User: The target is a ubiquinol-cytochrome C chaperone from Hyphomicrobiales: MIMSLFRPKKQNPNKKIVSKLYAQIIEAGRQPVLYAEWGVPDTPIGRYEAIGLHMILFLFRTRSAKPALEELSQDVLDEFFLELDHSVRELGVGDAGVPKRMKKLGKMFYGRMGPYWKALDDNDLAALKEALARNILPDENEQLATEPLAQYMIDSAARLAKIDDDKLLRGEIDFPEPQGIAVYE

The starting design is a 71-residue minibinder: PLSLIEKWKKRFENRLETGKFPSGAEKFKKMSLDDQIEYLERRLKNGAIPLTPEQREKIKKELEEVKKKKQ

Modelled complex:
């Protein structure tokens, strides 16, 4: 089934594909090297930052895509915010307070996207390291390994750029593995 | 690129302010029972935000209730 201008806007044939893409973004954000070796804190905020940066990489890949892929990427982003909304409610925020909390989370997310995208566009490792250091605060007595993490983001952007649109439309992403573990062996 | 990001941010904020962004709870209630089971199982295994032990127990209980409704 082709998503074209002749189909209704409210078509939901992509629900499984959206779930598949989102699951891969979450798995990429859970890769152990990010936390165990590179100093992303293994806390709710740290995990939000790690998953968020993978969302930002995915959106970087799809930012100028054809309408079908652009719509798919918006559905994946909606899935991300849906889960954030649900999580906020489970932490005890009442219905009246949720929009304010979600606005703050969105502000943080979109505020990170600009500097990350600019650094990726410019292939500017130093700018990306600075942005990461501002956004991801490690636990006491730990340091964020900004250079490996920034290089991983650059490598990820390059790898995602090589994935055909058709593969993404089938729900297939290929994030690289962080180099730390591979270098050990 | 920056103007696109600002456009997306404003769209998101407008949807929140006008109530057009779907509440996670409301969207969950509209899912089929099979979709609810799949969603809750994903939350327990691979959720975007780590669950506290209390949250995990609540989700386990809700998963049991949804499975009972399916039977």
């Amino acid at each position: 089934m082709i998503m074209s201008l002749f189909r209704p806007k409210k078509q939901n044939p992509n629900k499984k594909i959206v779930s598949k893409l989102y699951a891969q973004i979450i798995e990429a954000g859970r890769q152990p090297v990010l936390y165990a070796e590179w100093g992303v804190p293994d806390t709710p905020i740290g995990r939000y930052e790690a998953i968020g940066l993978h969302m930002i990489l995915f959106l970087f890949r799809t930012r100028s895509a054809k309408p079908a892929l652009e719509e798919l990427s918006q559905d994946v982003l909606d899935e991300f915010f849906l889960e954030l909304d649900h999580s906020v409610r489970e932490l005890g925020v009442g219905d009246a307070g949720v929009p304010k909390r979600m606005k703050k989370l969105g502000k943080m997310f979109y505020g990170r996207m600009g500097p990350y995208w600019k650094a990726l566009d410019d292939n500017d490792l130093a700018a990306l390291k600075e942005a990461l250091a501002r956004n991801i605060l490690p636990d006491e007595n730990e340091q964020l390994a900004t250079e490996p993490l920034a290089q991983y983001m650059i490598d990820s952007a390059a790898r995602l750029a090589k994935i055909d649109d058709d593969k993404l439309l089938r729900g297939e992403i290929d994030f690289p593995e962080p180099q730390g573990i591979a270098v050990y062996e | 690129p920056l103007s696109l990001i600002e456009k997306w941010k404003k769209r998101f904020e407008n949807r929140l302010e006008t109530g057009k962004f779907p509440s996670g709870a409301e969207k969950f209630k509209k899912m089929s029972l099979d979709d609810q089971i799949e969603y809750l199982e994903r939350r327990l295994k691979n959720g975007a935000i780590p669950l506290t032990p209390e949250q995990r127990e609540k989700i386990k209980k809700e998963l049991e209730e949804v499975k009972k409704k399916k039977q």

How does it sit?

Advisor: The binder's first helix lays Ile5, Trp8 and Phe12 on a hydrophobic target surface that includes Phe81, Tyr110 and Trp117. Its third helix points Arg42 and Arg43 at target glutamates, and the following loop packs nearby. All structures and outcomes here are computed rather than measured, with each effect drawn from comparing predicted interfaces.

User: With this design as the template, would the binder substitutions Trp8Tyr, Lys9Gln, Gly47Pro and Ala48Pro tighten or loosen its grip?

Advisor: Neither, the predictions suggest. Tyr8 keeps target Tyr110 and gains Leu77, but leaves Leu59, Met113 and Trp117. Pro48, lacking an amide hydrogen, loses the backbone hydrogen bond to target Glu83. The contacts don't explain the tolerance.

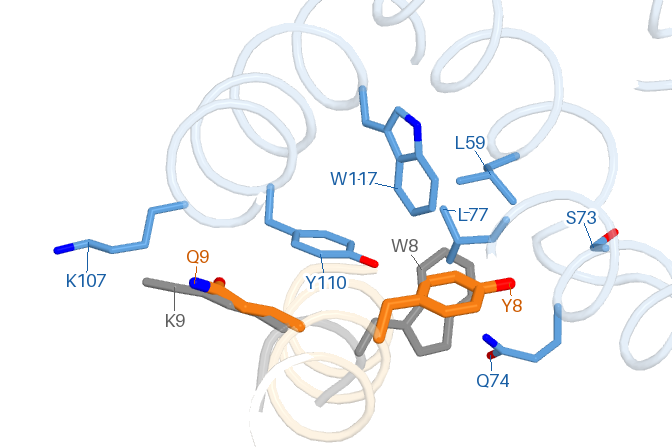
Trp8Tyr and Lys9Gln near target Tyr110 and Trp117, with old side chains gray, new ones orange and target residues blue. Only one of the repeated predictions is pictured each time, with dashes for its possible hydrogen bonds; the text follows the consensus of the predictions, so the two can differ.

User: Is binding preserved, improved or reduced following Pro1Phe and Phe12Ser?

Advisor: Predicted binding is reduced. Pro1 only grazes the target, whereas Phe12 nestles among target Phe81, Met102, Gly106 and Tyr110. Small, polar serine probably leaves that pocket unfilled, though the variant cannot be placed reliably.

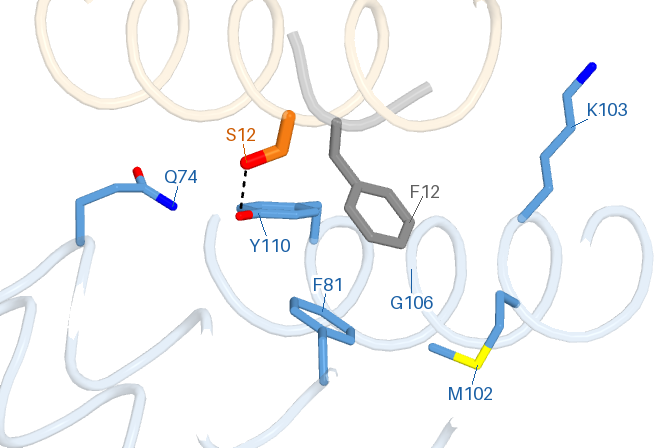
Phe12Ser with target Phe81, Met102 and Tyr110.

User: Do Phe12Ile and Asp35Glu give better affinity than the template has?

Advisor: No, poorer predicted affinity, and again the placement is uncertain. Branched isoleucine may fit the pocket worse than a flat ring, but Asp35's salt bridge to target Lys15 could also suffer.

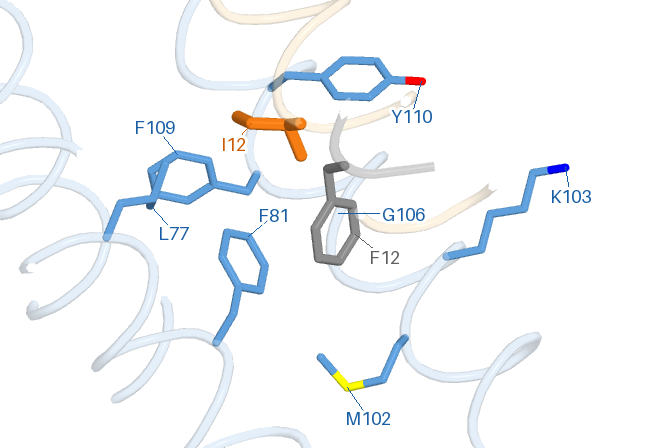
Phe12Ile with target Phe81, Gly106 and Tyr110.

User: Could Pro1Gly, Ser23Thr, Lys27Val and Asn46Asp give a tighter hold?

Advisor: No, a looser hold is expected. Loop residue Asn46 hydrogen-bonds to target Arg30, and Lys27 rests on target Leu82. With no dependable structure for the variant, the cause stays open.

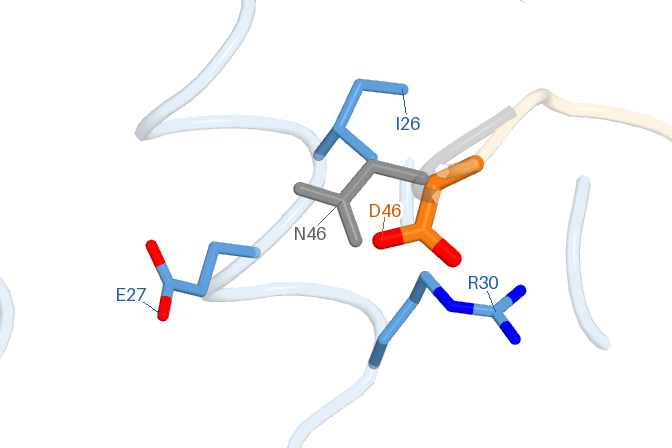
Asn46Asp with target Ile26, Glu27 and Arg30.

User: Do Arg11Met and Tyr39Phe strengthen binding?

Advisor: No, modelled binding stays about the same. Their hydrogen bonds to target Gln74 and His86 disappear, but Phe39, in the third helix, lies against target Leu82, Glu83 and His86. The ring may matter more than its hydroxyl.

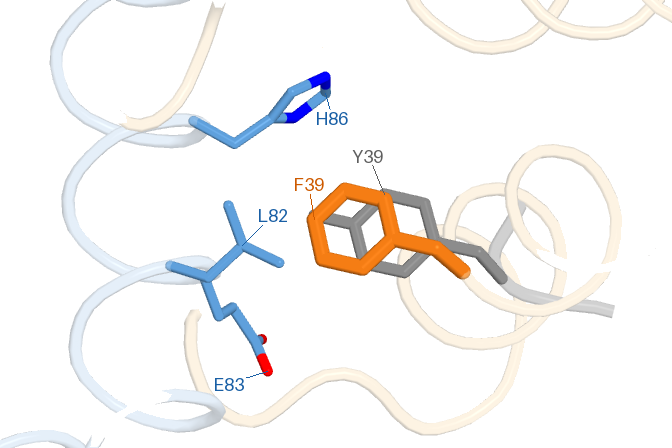
Tyr39Phe with target Leu82, Glu83 and His86.

User: Which word fits binding with Ile5Val: stronger or weaker?

Advisor: Neither; it is predicted to be about equal. Valine keeps target Met113 and Trp117 while trading Tyr110 for Gly114, so a smaller hydrophobic side chain seems sufficient.

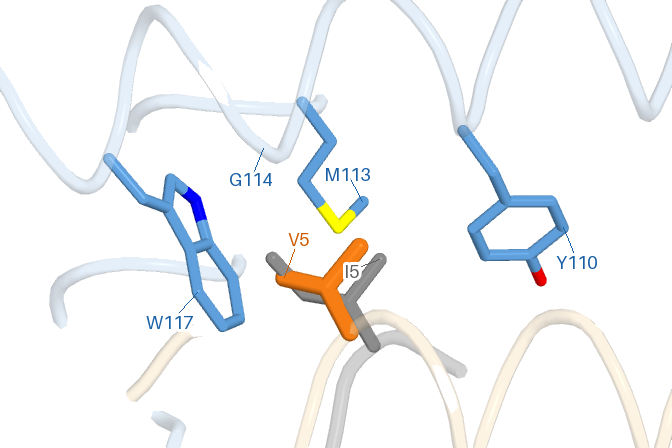
Ile5Val with target Met113, Gly114 and Trp117.

User: Would Lys9Gln and Arg15Lys tighten or loosen the grip?

Advisor: Tighten it, by prediction, and both enter the template. In the first helix, Gln9 stays against target Tyr110 but leaves Lys107, while position 15 loses its salt bridge to target Asp78. Removing a positive charge beside target Lys107 may ease repulsion, although neither substitution is tested alone.

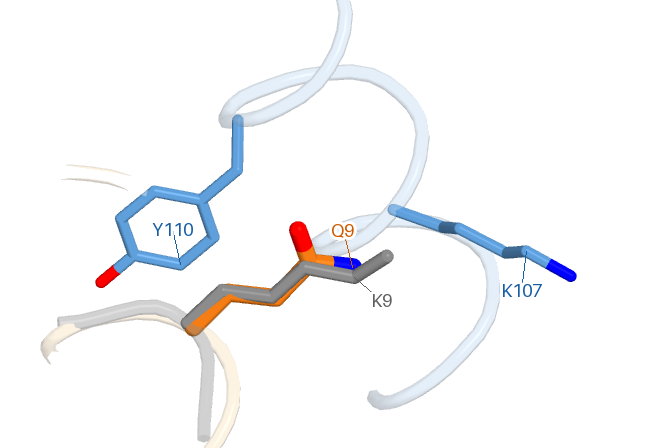
Lys9Gln with target Lys107 and Tyr110.

User: Is binding preserved, improved or reduced following Trp8Met and Ile49Glu?

Advisor: Improved in the prediction, so both carry forward. Met8 keeps only target Tyr110, and Glu49, in the loop, only target Leu84. Those losses don't explain the gain. New contacts elsewhere might: binder Ser23 hydrogen-bonds to target Arg89, and binder Arg43 pairs with target Glu83.

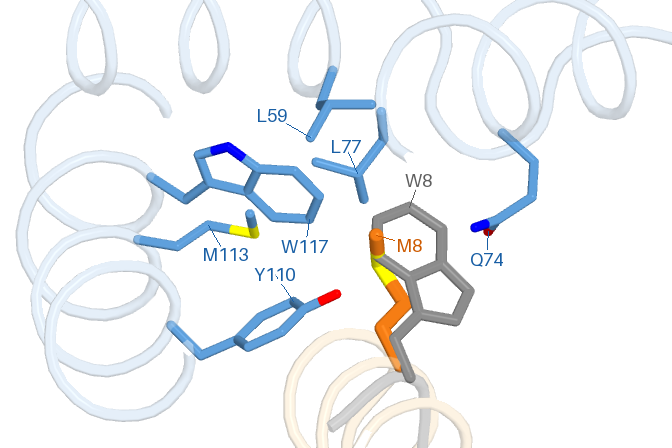
Trp8Met with target Tyr110, Met113 and Trp117.

User: Do Ala25His and Tyr39His give better affinity than this template has?

Advisor: No, poorer computed affinity. Position 25, in the second helix, skims the target either way. His39 loses tyrosine's packing and hydrogen bond with target His86. Since phenylalanine keeps that packing in the earlier, neutral trial, its loss is a plausible cause.

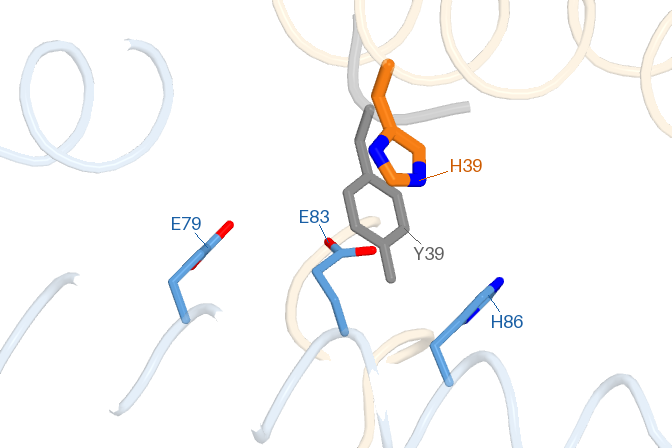
Tyr39His with target Glu79, Glu83 and His86.

User: Could Met8Phe and Glu17Gln give a tighter hold?

Advisor: No, the modelled hold is looser. Phe8 touches target Tyr110 as methionine does, but neutral Gln17 gives up the first helix's salt bridge to target Lys103. That lost charge pair may be responsible, though the stiffer ring could contribute.

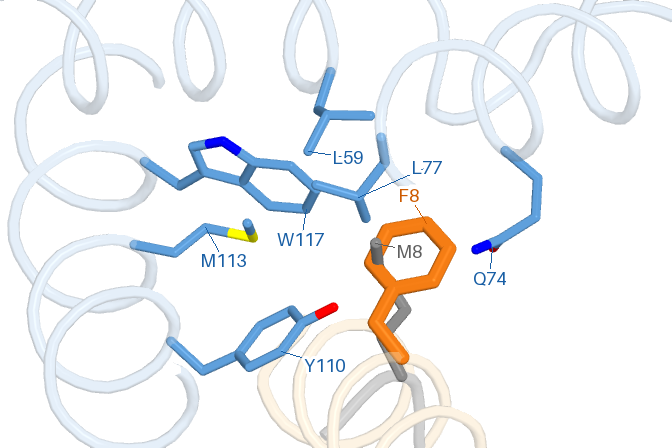
Met8Phe with target Leu77, Tyr110 and Met113.

User: Do Leu4Ile, Arg11Ala, Lys27Glu and Gln55Met strengthen binding?

Advisor: Yes, they strengthen predicted binding, and all join the template. Met55, in the fourth helix, exchanges a hydrogen bond to target Glu90 for broader packing across Ser87, Glu90 and Leu91, which may suit a nonpolar chain. Ile4 eases off target Trp117, Ala11 drops a marginal contact, and Glu27 loses lysine's salt bridge to target Glu79. The credit belongs to the group.

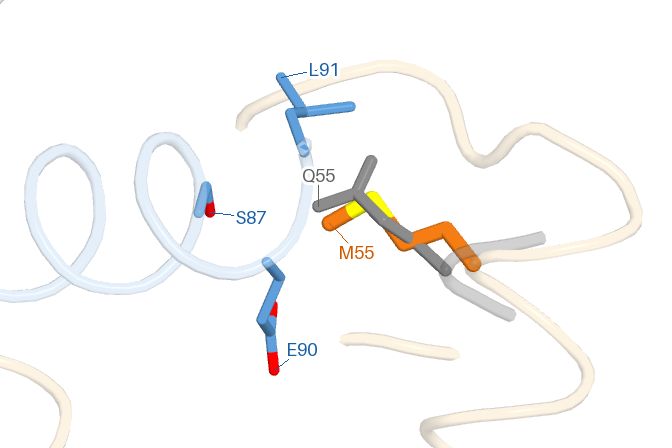
Gln55Met with target Ser87, Glu90 and Leu91.

User: Stronger or weaker with Glu49Ile?

Advisor: Stronger, as computed, so the template regains its original isoleucine. Glu49 hydrogen-bonds to target Ser87 but sits near the negative Glu83. Isoleucine lies against target Ser87 and Leu91, probably replacing repulsion with hydrophobic contact. Binder Arg43 also recovers a salt bridge to target Glu83, lost in the previous trial.

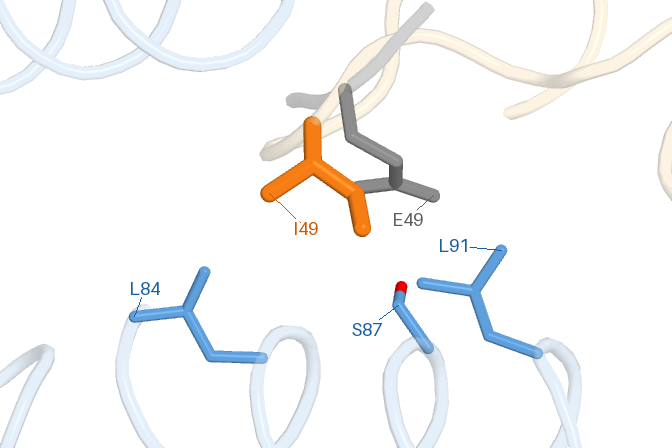
Glu49Ile with target Leu84, Ser87 and Leu91.

User: Would Gly24Asn tighten or loosen the grip?

Advisor: Loosen it greatly, the prediction says. Gly24, in the second helix, makes a backbone hydrogen bond to target Asp85. Asparagine loses it, and binder Phe21 leaves target Leu82 and Met102. Having no side chain probably lets glycine approach closely.

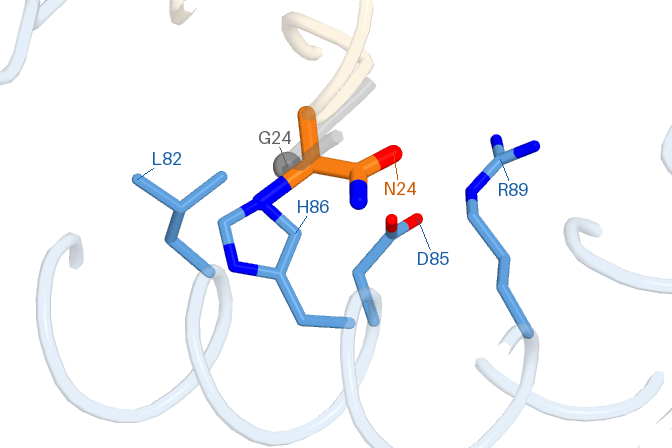
Gly24Asn with target Asp85 and Arg89.

User: Is binding preserved, improved or reduced following Ser23Gln and Arg42His?

Advisor: Sharply reduced, as modelled. Gln23 gains packing against target Arg89. His42 keeps target Tyr22 but loses Ala23, and a hydrogen bond replaces the salt bridge to Glu83. Binder Arg43 loses its bridge there too. Short, mostly neutral histidine likely serves this acidic patch poorly, though its effect isn't isolated.

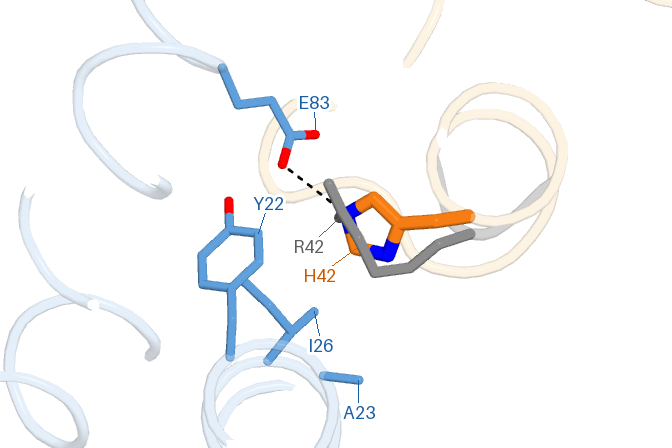
Arg42His with target Tyr22, Ala23 and Glu83.

User: Do Ala25Leu and Arg43Ser give better affinity than the template has?

Advisor: No, far poorer predicted affinity. Leu25 reaches target Arg89, but Ser43 forfeits salt bridges to target Glu83 and Glu90 and a hydrogen bond to Ser87. Losing arginine's reach and charge seems the likelier cause.

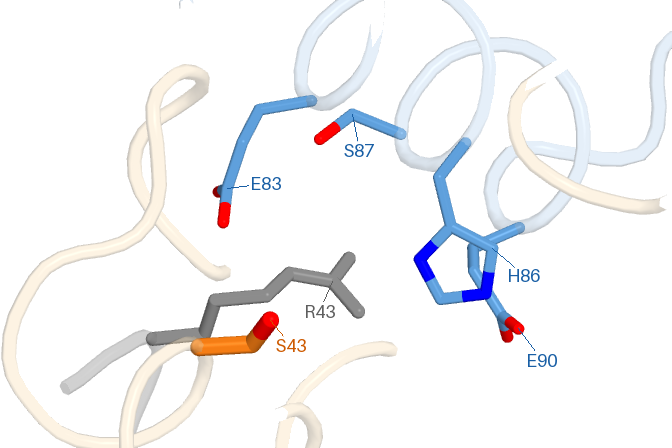
Arg43Ser with target Glu83, Ser87 and Glu90.

User: Could Glu38Pro give a tighter hold?

Advisor: No, the expected hold stays similar, and the template is unchanged. A salt bridge from the third helix to target Lys16 vanishes, suggesting it is dispensable. Proline often disrupts helices, yet no clear cost appears here.

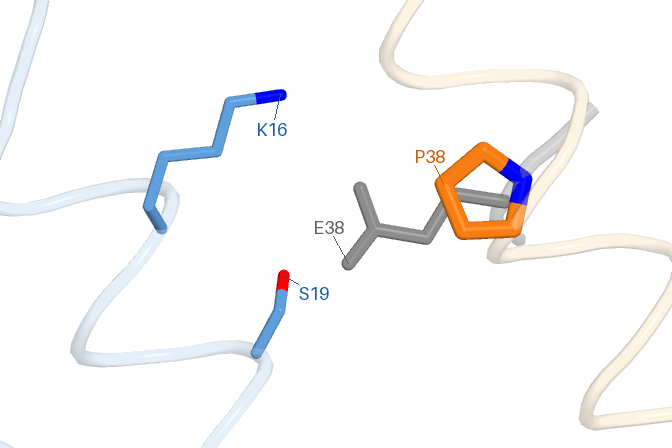
Glu38Pro with target Lys16 and Ser19.

User: Which design ranks best overall?

Advisor: The template carrying Leu4Ile, Trp8Met, Lys9Gln, Arg11Ala, Arg15Lys, Lys27Glu and Gln55Met, predicted to bind far better than the start: PLSIIEKMQKAFENKLETGKFPSGAEEFKKMSLDDQIEYLERRLKNGAIPLTPEMREKIKKELEEVKKKKQ

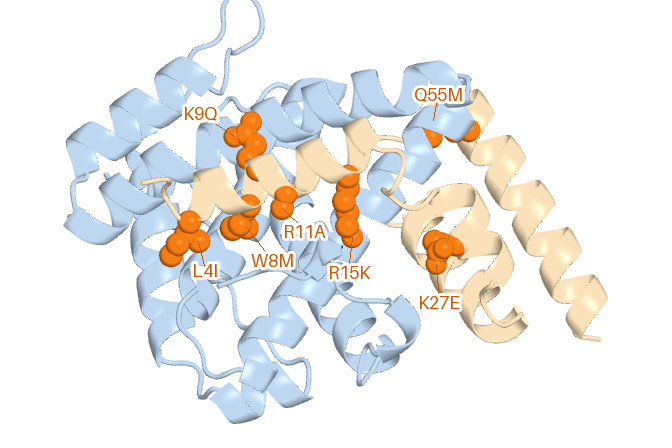
The final complex, with the target pale blue, the binder pale orange and side chains that differ from the start as orange spheres.

User: What does this target want from a binder?

Advisor: On the first helix, the predictions favor aromatic Phe12 in the pocket by target Phe81 and Tyr110, isoleucine or valine at position 5, and acidic Glu17 facing target Lys103. They favor glycine at 24, a phenylalanine or tyrosine ring at 39, and long, positive Arg42 and Arg43 at the target's acidic patch around Glu83 and Glu90. Nonpolar Ile49 and Met55 cover target Leu91, while flexible Met8 and neutral Gln9 meet target Tyr110.

Single substitutions argue against asparagine at binder position 24 and glutamate at 49. Grouped ones suggest, less certainly, avoiding the loss of Phe12's ring or Glu17's charge, histidine at 39, and shorter, uncharged replacements for either arginine.